Nanobody design against a bacterial DUF503 domain-containing protein

The target is a bacterial protein containing DUF503, a domain of unknown function. The sequence used here may represent just one domain of the full protein.

Target sequence: MRIAAITFRLHAPWVHSLKEKRMIVKSIIGKLQSRFHVSAAEIDEQDTHQIIVVGVAAIVPHNAQADSLMDKISRFVEENCEAEIIDEEREVR

The starting binder is a nanobody (VHH) of 113 residues: DVQLVESGGGLVQPGGSLRLSCAASESIAGDYALAWYRQGPGEQRELVAVIYRRGGTYYADSVKGRFTISRDNAKNMVYLLMSNLRPEDTAVYYCNRNERAPWGQGTQVTVSS

Modelled complex:
């Protein structure tokens, strides 16, 4: 059993309030949970309006499945989030 | 690991134009975002412009409408076209990937009458 984990760092330069940020965060977390069987949450930078840090994790049987799933998640976020990805970190445990 | 080398700075008159270049030692096609920053005398480094992998851009309010960021993935280059330059644009300009150390040496832009 392996745990696939991705941390996304996203940039939303138009965001000037926590309300605006929360809408974007809730939207991408909801989309991830609907499309994939994953845990997702905002994990850092909660007080920085224009920076969003979202963690995503899933249980997978093997490293090859972890890599495949993480590729699909990354592409999905890039295509379905209003905020732009500026960095990601991957981990398999 | 990736070295980003800035060039194209110089002395220019107010209202003038200048194109900065940023050469990467490795492919930039996979980078989600590339950016230009600047640091004036006695000031903190500030974000000037960002270009995202999807082709979108962001500009600081102080340069919006005057500066244009672009990238050429085939040449591993990022550019900053600066137009209608003002004395307050005087700074060392840096190219970087999400504020990652180490920073390059930068390229000096001086706007003076």
């Amino acid at each position: 059993m392996r745990i696939a984990a991705i941390t996304f760092r996203l940039h939303a330069p138009w965001v000037h309030s926590l309300k605006e940020k929360r809408m974007i965060v809730k939207s991408i977390i909801g989309k991830l949970q609907s499309r994939f069987h994953v845990s997702a949450a905002e994990i850092d930078e909660q007080d920085t309006h224009q920076i969003i840090v979202v963690g995503v994790a899933a249980i997978v049987p093997h490293n090859a499945q972890a890599d495949s799933l993480m590729d699909k998640i990354s592409r999905f976020v890039e295509e379905n989030c209003e905020a732009e990805i500026i960095d990601e970190e991957r981990e398999v445990r | 690991d990736v070295q980003l080398v800035e060039s194209g700075g110089g002395l220019v008159q107010p209202g003038g134009s200048l194109r900065l270049s940023c050469a990467a030692s490795e492919s930039i096609a996979g980078d989600y975002a590339l950016a230009w920053y600047r640091q004036g005398p006695g000031e903190q480094r500030e974000l000037v412009a960002v270009i995202y992998r999807r082709g979108g851009t962001y500009y600081a309010d102080s340069v919006k409408g005057r500066f244009t960021i672009s990238r050429d993935n085939a040449k591993n280059m990022v550019y900053l076209l600066m137009s209608n330059l003002r004395p307050e644009d005087t700074a060392v300009y840096y190219c970087n990937r999400n504020e990652r150390a180490p920073w390059g040496q930068g390229t000096q832009v001086t706007v003076s009458s």

Residues are numbered sequentially along each chain, not by an antibody numbering scheme. All structures and binding outcomes described here are computed predictions, and none has been measured in an experiment.

The site on the target centres on the strand segment E84, I85, I86, D87 and E88, where acidic residues flank a hydrophobic pair. Around it lie R9 and H11 on another strand, the loop residue P13, the helix residues S74 and E78, and a loop from C81 to A83.

In the starting design, binder Y32 in CDR1 lies along target I85 to E88 and hydrogen bonds to E88, while binder A33 rests on target I86. In CDR2, Y52 hydrogen bonds to target H11 and sits against E84 and I86. Binder R53 and R54 form salt bridges with target E78 and E84 respectively, and binder Y58 covers target H11 and P13. Each trial mutates the best design so far, called the template, and is compared with it.

Trial 1 makes the mutation Y52->W in CDR2, and predicted binding is much weaker. The tyrosine combines a hydrogen bond to target H11 with close contact against E84 and I86, whereas the tryptophan variant has no reliable placement on the target. The indole is larger and carries its polar group in a different place, so it may be unable to reproduce that arrangement. The starting design remains the template.

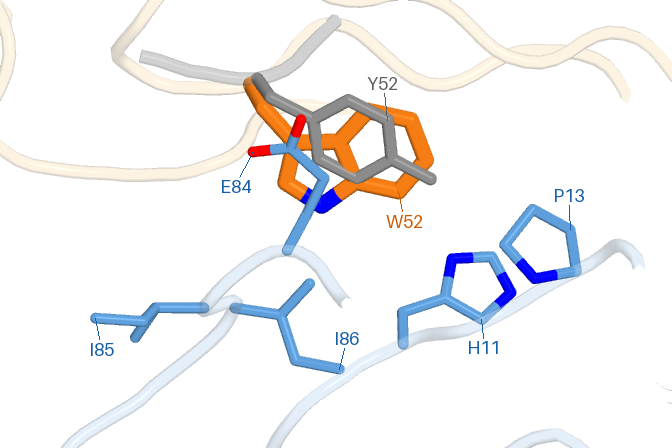
Y52->W is overlaid on the template pose, with the old side chain in gray, the new one in orange, and target H11, P13, E84, I85 and I86 in blue. The close-ups each come from a single predicted structure, whose polar contacts are dashed; the text follows the consensus of the predictions, so the two can differ.

Trial 2 tests Y52->N, which is expected to give a far weaker binder. Asparagine can form hydrogen bonds, but it is probably too short to reach target H11 while also covering E84 and I86 as the tyrosine does. The modelled complex is too uncertain to show new contacts, and Y52 stays.

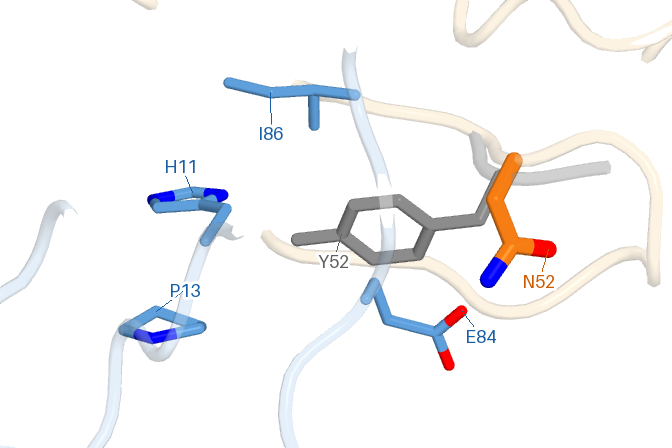
Y52->N is overlaid on the template pose beside target H11, P13, E84 and I86.

In trial 3, the neighbouring CDR2 mutation R53->N makes predicted binding much weaker. The arginine forms a salt bridge with E78 on the target helix, and no dependable binding pose emerges after its replacement. A short, neutral amide offers neither the reach nor the positive charge, which is the likely cause. The template keeps R53.

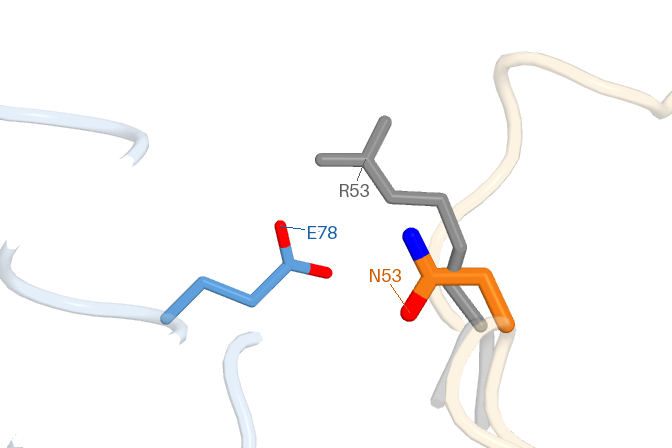
R53->N is shown on the template pose with target E78.

Trial 4 introduces A29->S in CDR1, and predicted binding is essentially unchanged. Neither alanine nor serine makes a lasting contact with the target, so the added hydroxyl apparently has no partner there. The mutation is not carried forward.

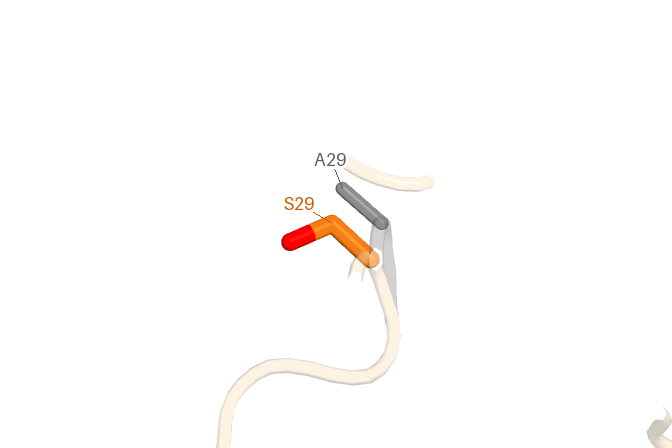
A29->S is shown with no target residue near enough to be drawn.

Trial 5 makes V50->I in CDR2, and the variant is expected to be a stronger binder. Valine has no consistent contact with the target, while isoleucine, larger by one methylene group, just grazes target H11. The added carbon may fill a little space beside the histidine, although so light a contact is only a tentative explanation. This variant becomes the template.

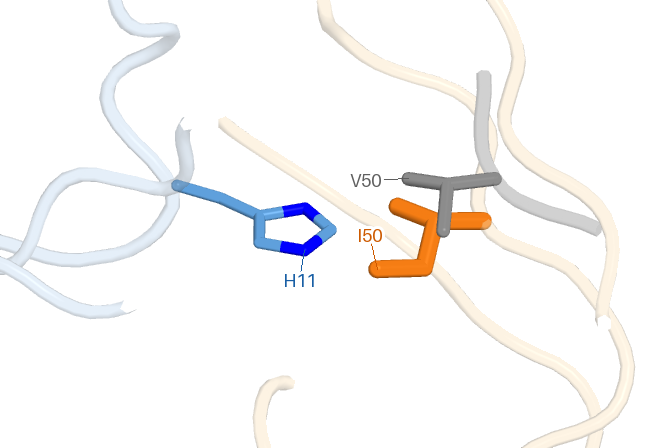
V50->I is shown next to target H11.

Trial 6 changes CDR3 with N98->Q, and predicted binding is far weaker. In the template, the asparagine lies against target D87 and hydrogen bonds to it, but the glutamine variant cannot be positioned with confidence. Because both side chains end in an amide, the result suggests that length matters here. An extra methylene could push the amide past its partner or crowd the interface. N98 is retained.

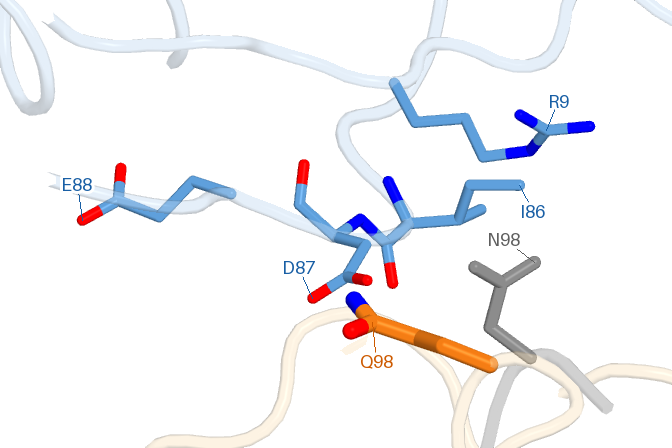
N98->Q is overlaid on the template pose near target R9, I86, D87 and E88.

Trial 7 combines Y52->F in CDR2 with R100->K in CDR3, giving what is expected to be a much weaker binder. Phenylalanine keeps the ring that lies on target E84 and I86 but lacks the hydroxyl for a hydrogen bond to H11. Lysine keeps the charge of binder R100 but lacks its broad guanidinium group, which forms salt bridges with target D87 and E89. The variant has no trustworthy pose, and either mutation or both could be responsible. Neither is kept.

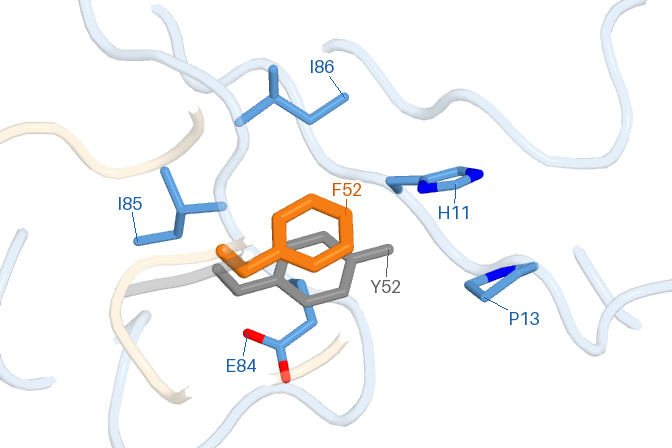
Y52->F is shown with target H11, P13, E84, I85 and I86.

Trial 8 pairs I50->Y with Y52->W in CDR2, and predicted binding is much weaker. In the template, both positions meet target H11, I50 lightly and Y52 through a hydrogen bond. Enlarging both may overcrowd that spot, although the new contacts cannot be established. Since Y52->W was already damaging alone in trial 1, this result says little about I50->Y itself. The template is unchanged.

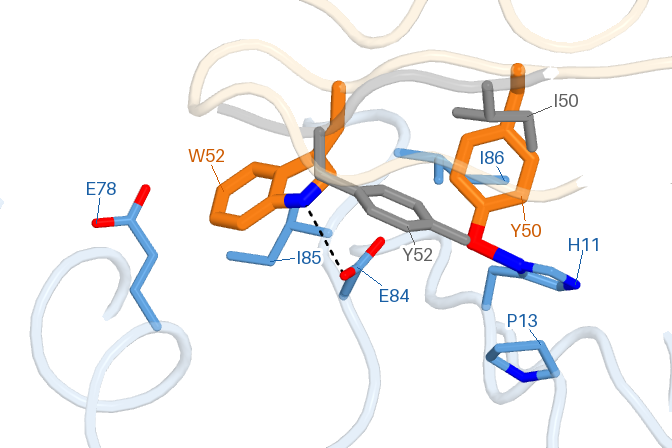
I50->Y and Y52->W are shown with target H11, P13, E78 and E84 to I86.

Trial 9 reverses a CDR2 charge with R54->E, and the variant is expected to be a far weaker binder. In the current template, the arginine leans on target E78 and hydrogen bonds to its backbone. A glutamate side chain cannot donate such a bond, and it would bring negative charge close to target E78, E82 and E84. Repulsion is therefore plausible, though no well-defined complex is predicted. R54 stays.

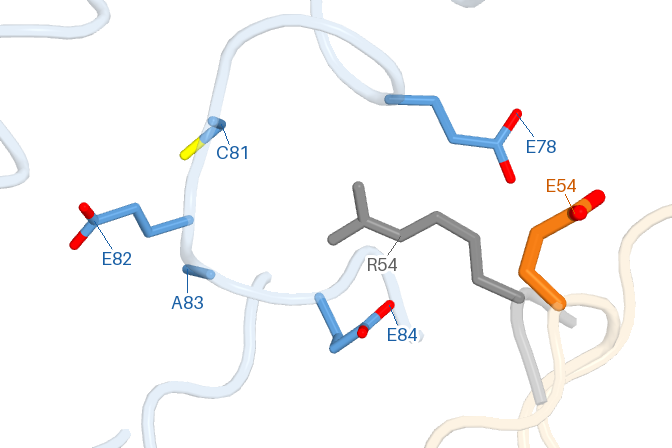
R54->E is overlaid on the template pose beside target E78 and C81 to E84.

With R54->F in trial 10, predicted binding is also much weaker. Phenylalanine offers bulk but cannot replace the arginine's hydrogen bond to the backbone of target E78, and the variant's placement is uncertain. As this replacement is neutral, added negative charge cannot account for both results at the position. The loss of a long, positive hydrogen bond donor fits both, and the template keeps the arginine.

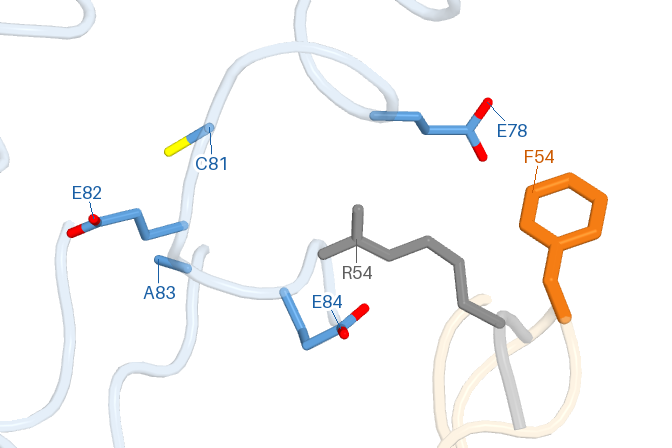
R54->F is shown with target E78, C81, E82, A83 and E84.

Trial 11 tests Y52->H, which is expected to make a much weaker binder. Histidine is both aromatic and polar, yet the variant finds no convincing position on the target. Its smaller ring probably cannot reach target H11 while lying on E84 and I86 in the manner of tyrosine. The mutation is dropped.

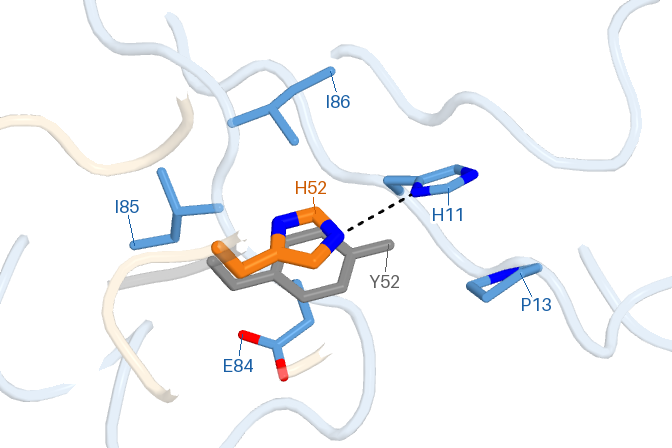
Y52->H is shown among target H11, P13 and E84 to I86.

Trial 12 repeats Y52->N, now on the template containing I50, and predicted binding is again far weaker. No reliable contacts can be identified in place of those the tyrosine makes with target H11, E84 and I86. The isoleucine at binder position 50 evidently does not compensate, so Y52 remains.

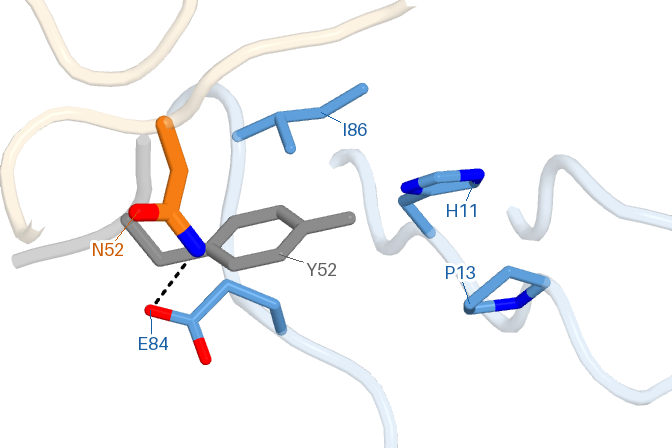
Y52->N is shown with target H11, P13, E84 and I86.

Trial 13 joins A33->T in CDR1 with Y52->R in CDR2, and the result is expected to be a much weaker binder. Both original residues rest on target I86, and the variant's pose is unresolved. A branched threonine may not fit where alanine does, and arginine may be a poor substitute for a ring on this hydrophobic surface despite the acidic residues nearby. The two effects cannot be separated, and both mutations are discarded.

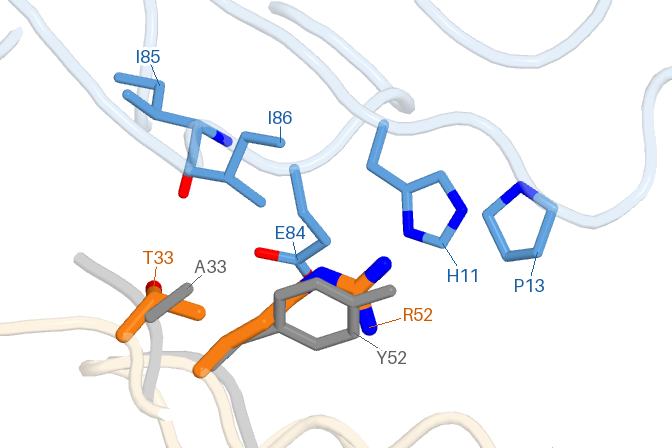
A33->T and Y52->R are overlaid on the template pose near target H11, P13 and E84 to I86.

Trial 14 combines G56->N and Y58->H in CDR2, and predicted binding is stronger. Where glycine makes no persistent contact, the asparagine lies against target E84 and hydrogen bonds to it. The histidine at binder position 58 keeps the tyrosine's contact with target P13 but gives up the one with H11. The new bond to E84 is a plausible source of the gain, but neither mutation is tested alone, so the credit belongs to the pair. Both enter the template alongside I50.

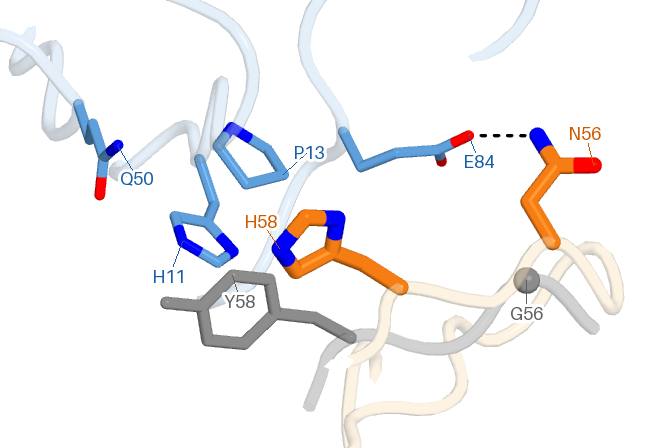
G56->N and Y58->H are shown with target H11, P13, Q50 and E84.

Trial 15 introduces D31->I in CDR1, and this design is expected to be a stronger binder. Neither side chain touches the target consistently, so direct contacts do not explain the result. Removing a negative charge might ease the approach to an acidic site, or the mutation might alter the loop that presents binder Y32 and A33. I31 is carried into the template.

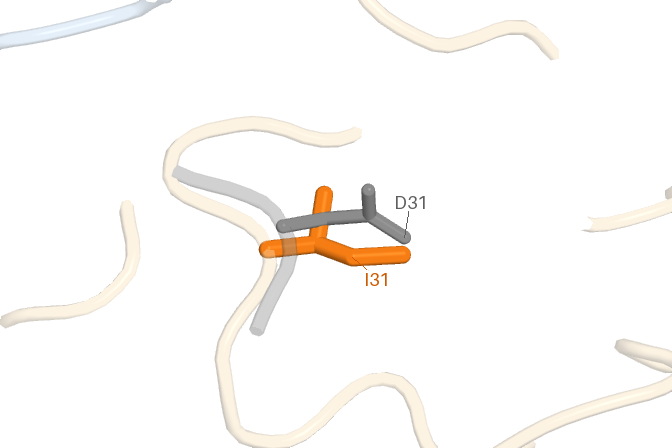
D31->I is shown with no target residue close enough to appear.

Trial 16 applies Y52->N to this template, and predicted binding is much weaker. The tyrosine still hydrogen bonds to target H11 and lies against E84 and I86, while the asparagine variant again lacks a credible pose. The mutations gained elsewhere do not appear to reduce the dependence on Y52, and the template stands.

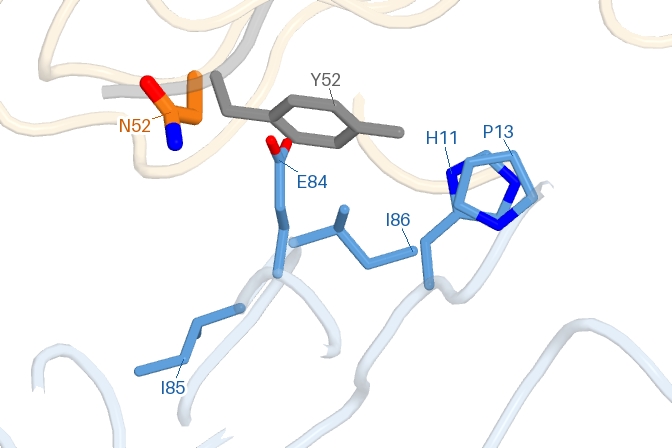
Y52->N is shown beside target H11, P13, E84, I85 and I86.

The best design overall is the one from trial 15, which carries D31->I, V50->I, G56->N and Y58->H. It is expected to be a far stronger binder than the starting nanobody, although confidence in its predicted interface is only moderate.

Final sequence: DVQLVESGGGLVQPGGSLRLSCAASESIAGIYALAWYRQGPGEQRELVAIIYRRGNTHYADSVKGRFTISRDNAKNMVYLLMSNLRPEDTAVYYCNRNERAPWGQGTQVTVSS

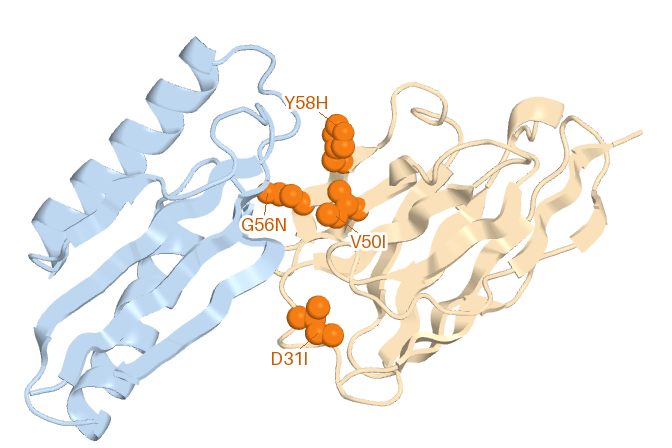
The whole final complex is shown with the target in pale blue, the binder in pale orange, and the side chains that differ from the start as orange spheres.

Against this target, the predictions favor a binder that covers the hydrophobic centre of the strand and offers positive charges and hydrogen bond donors to the acidic residues around it. The best-supported preference is for tyrosine at binder position 52, with its ring on target E84 and I86 and a hydrogen bond to H11. Binder Y32 and A33 complete the cover over target I86, although neither is mutated alone. Arginine is favored at binder position 53 for a salt bridge with target E78, and at position 54, where in the final design it pairs with target E84 and bonds to the backbone of E78 and C81. In CDR3, the short amide of N98 and the positive charge of R100 engage target D87.

Around this core, the predictions favor isoleucine at binder positions 31 and 50, and the combination of N56 against target E84 with H58 against target P13. They disfavor replacing binder Y52 with either a larger ring or a shorter polar residue, exchanging R53 for a short neutral residue, making position 54 acidic or hydrophobic, and lengthening N98 by even one carbon.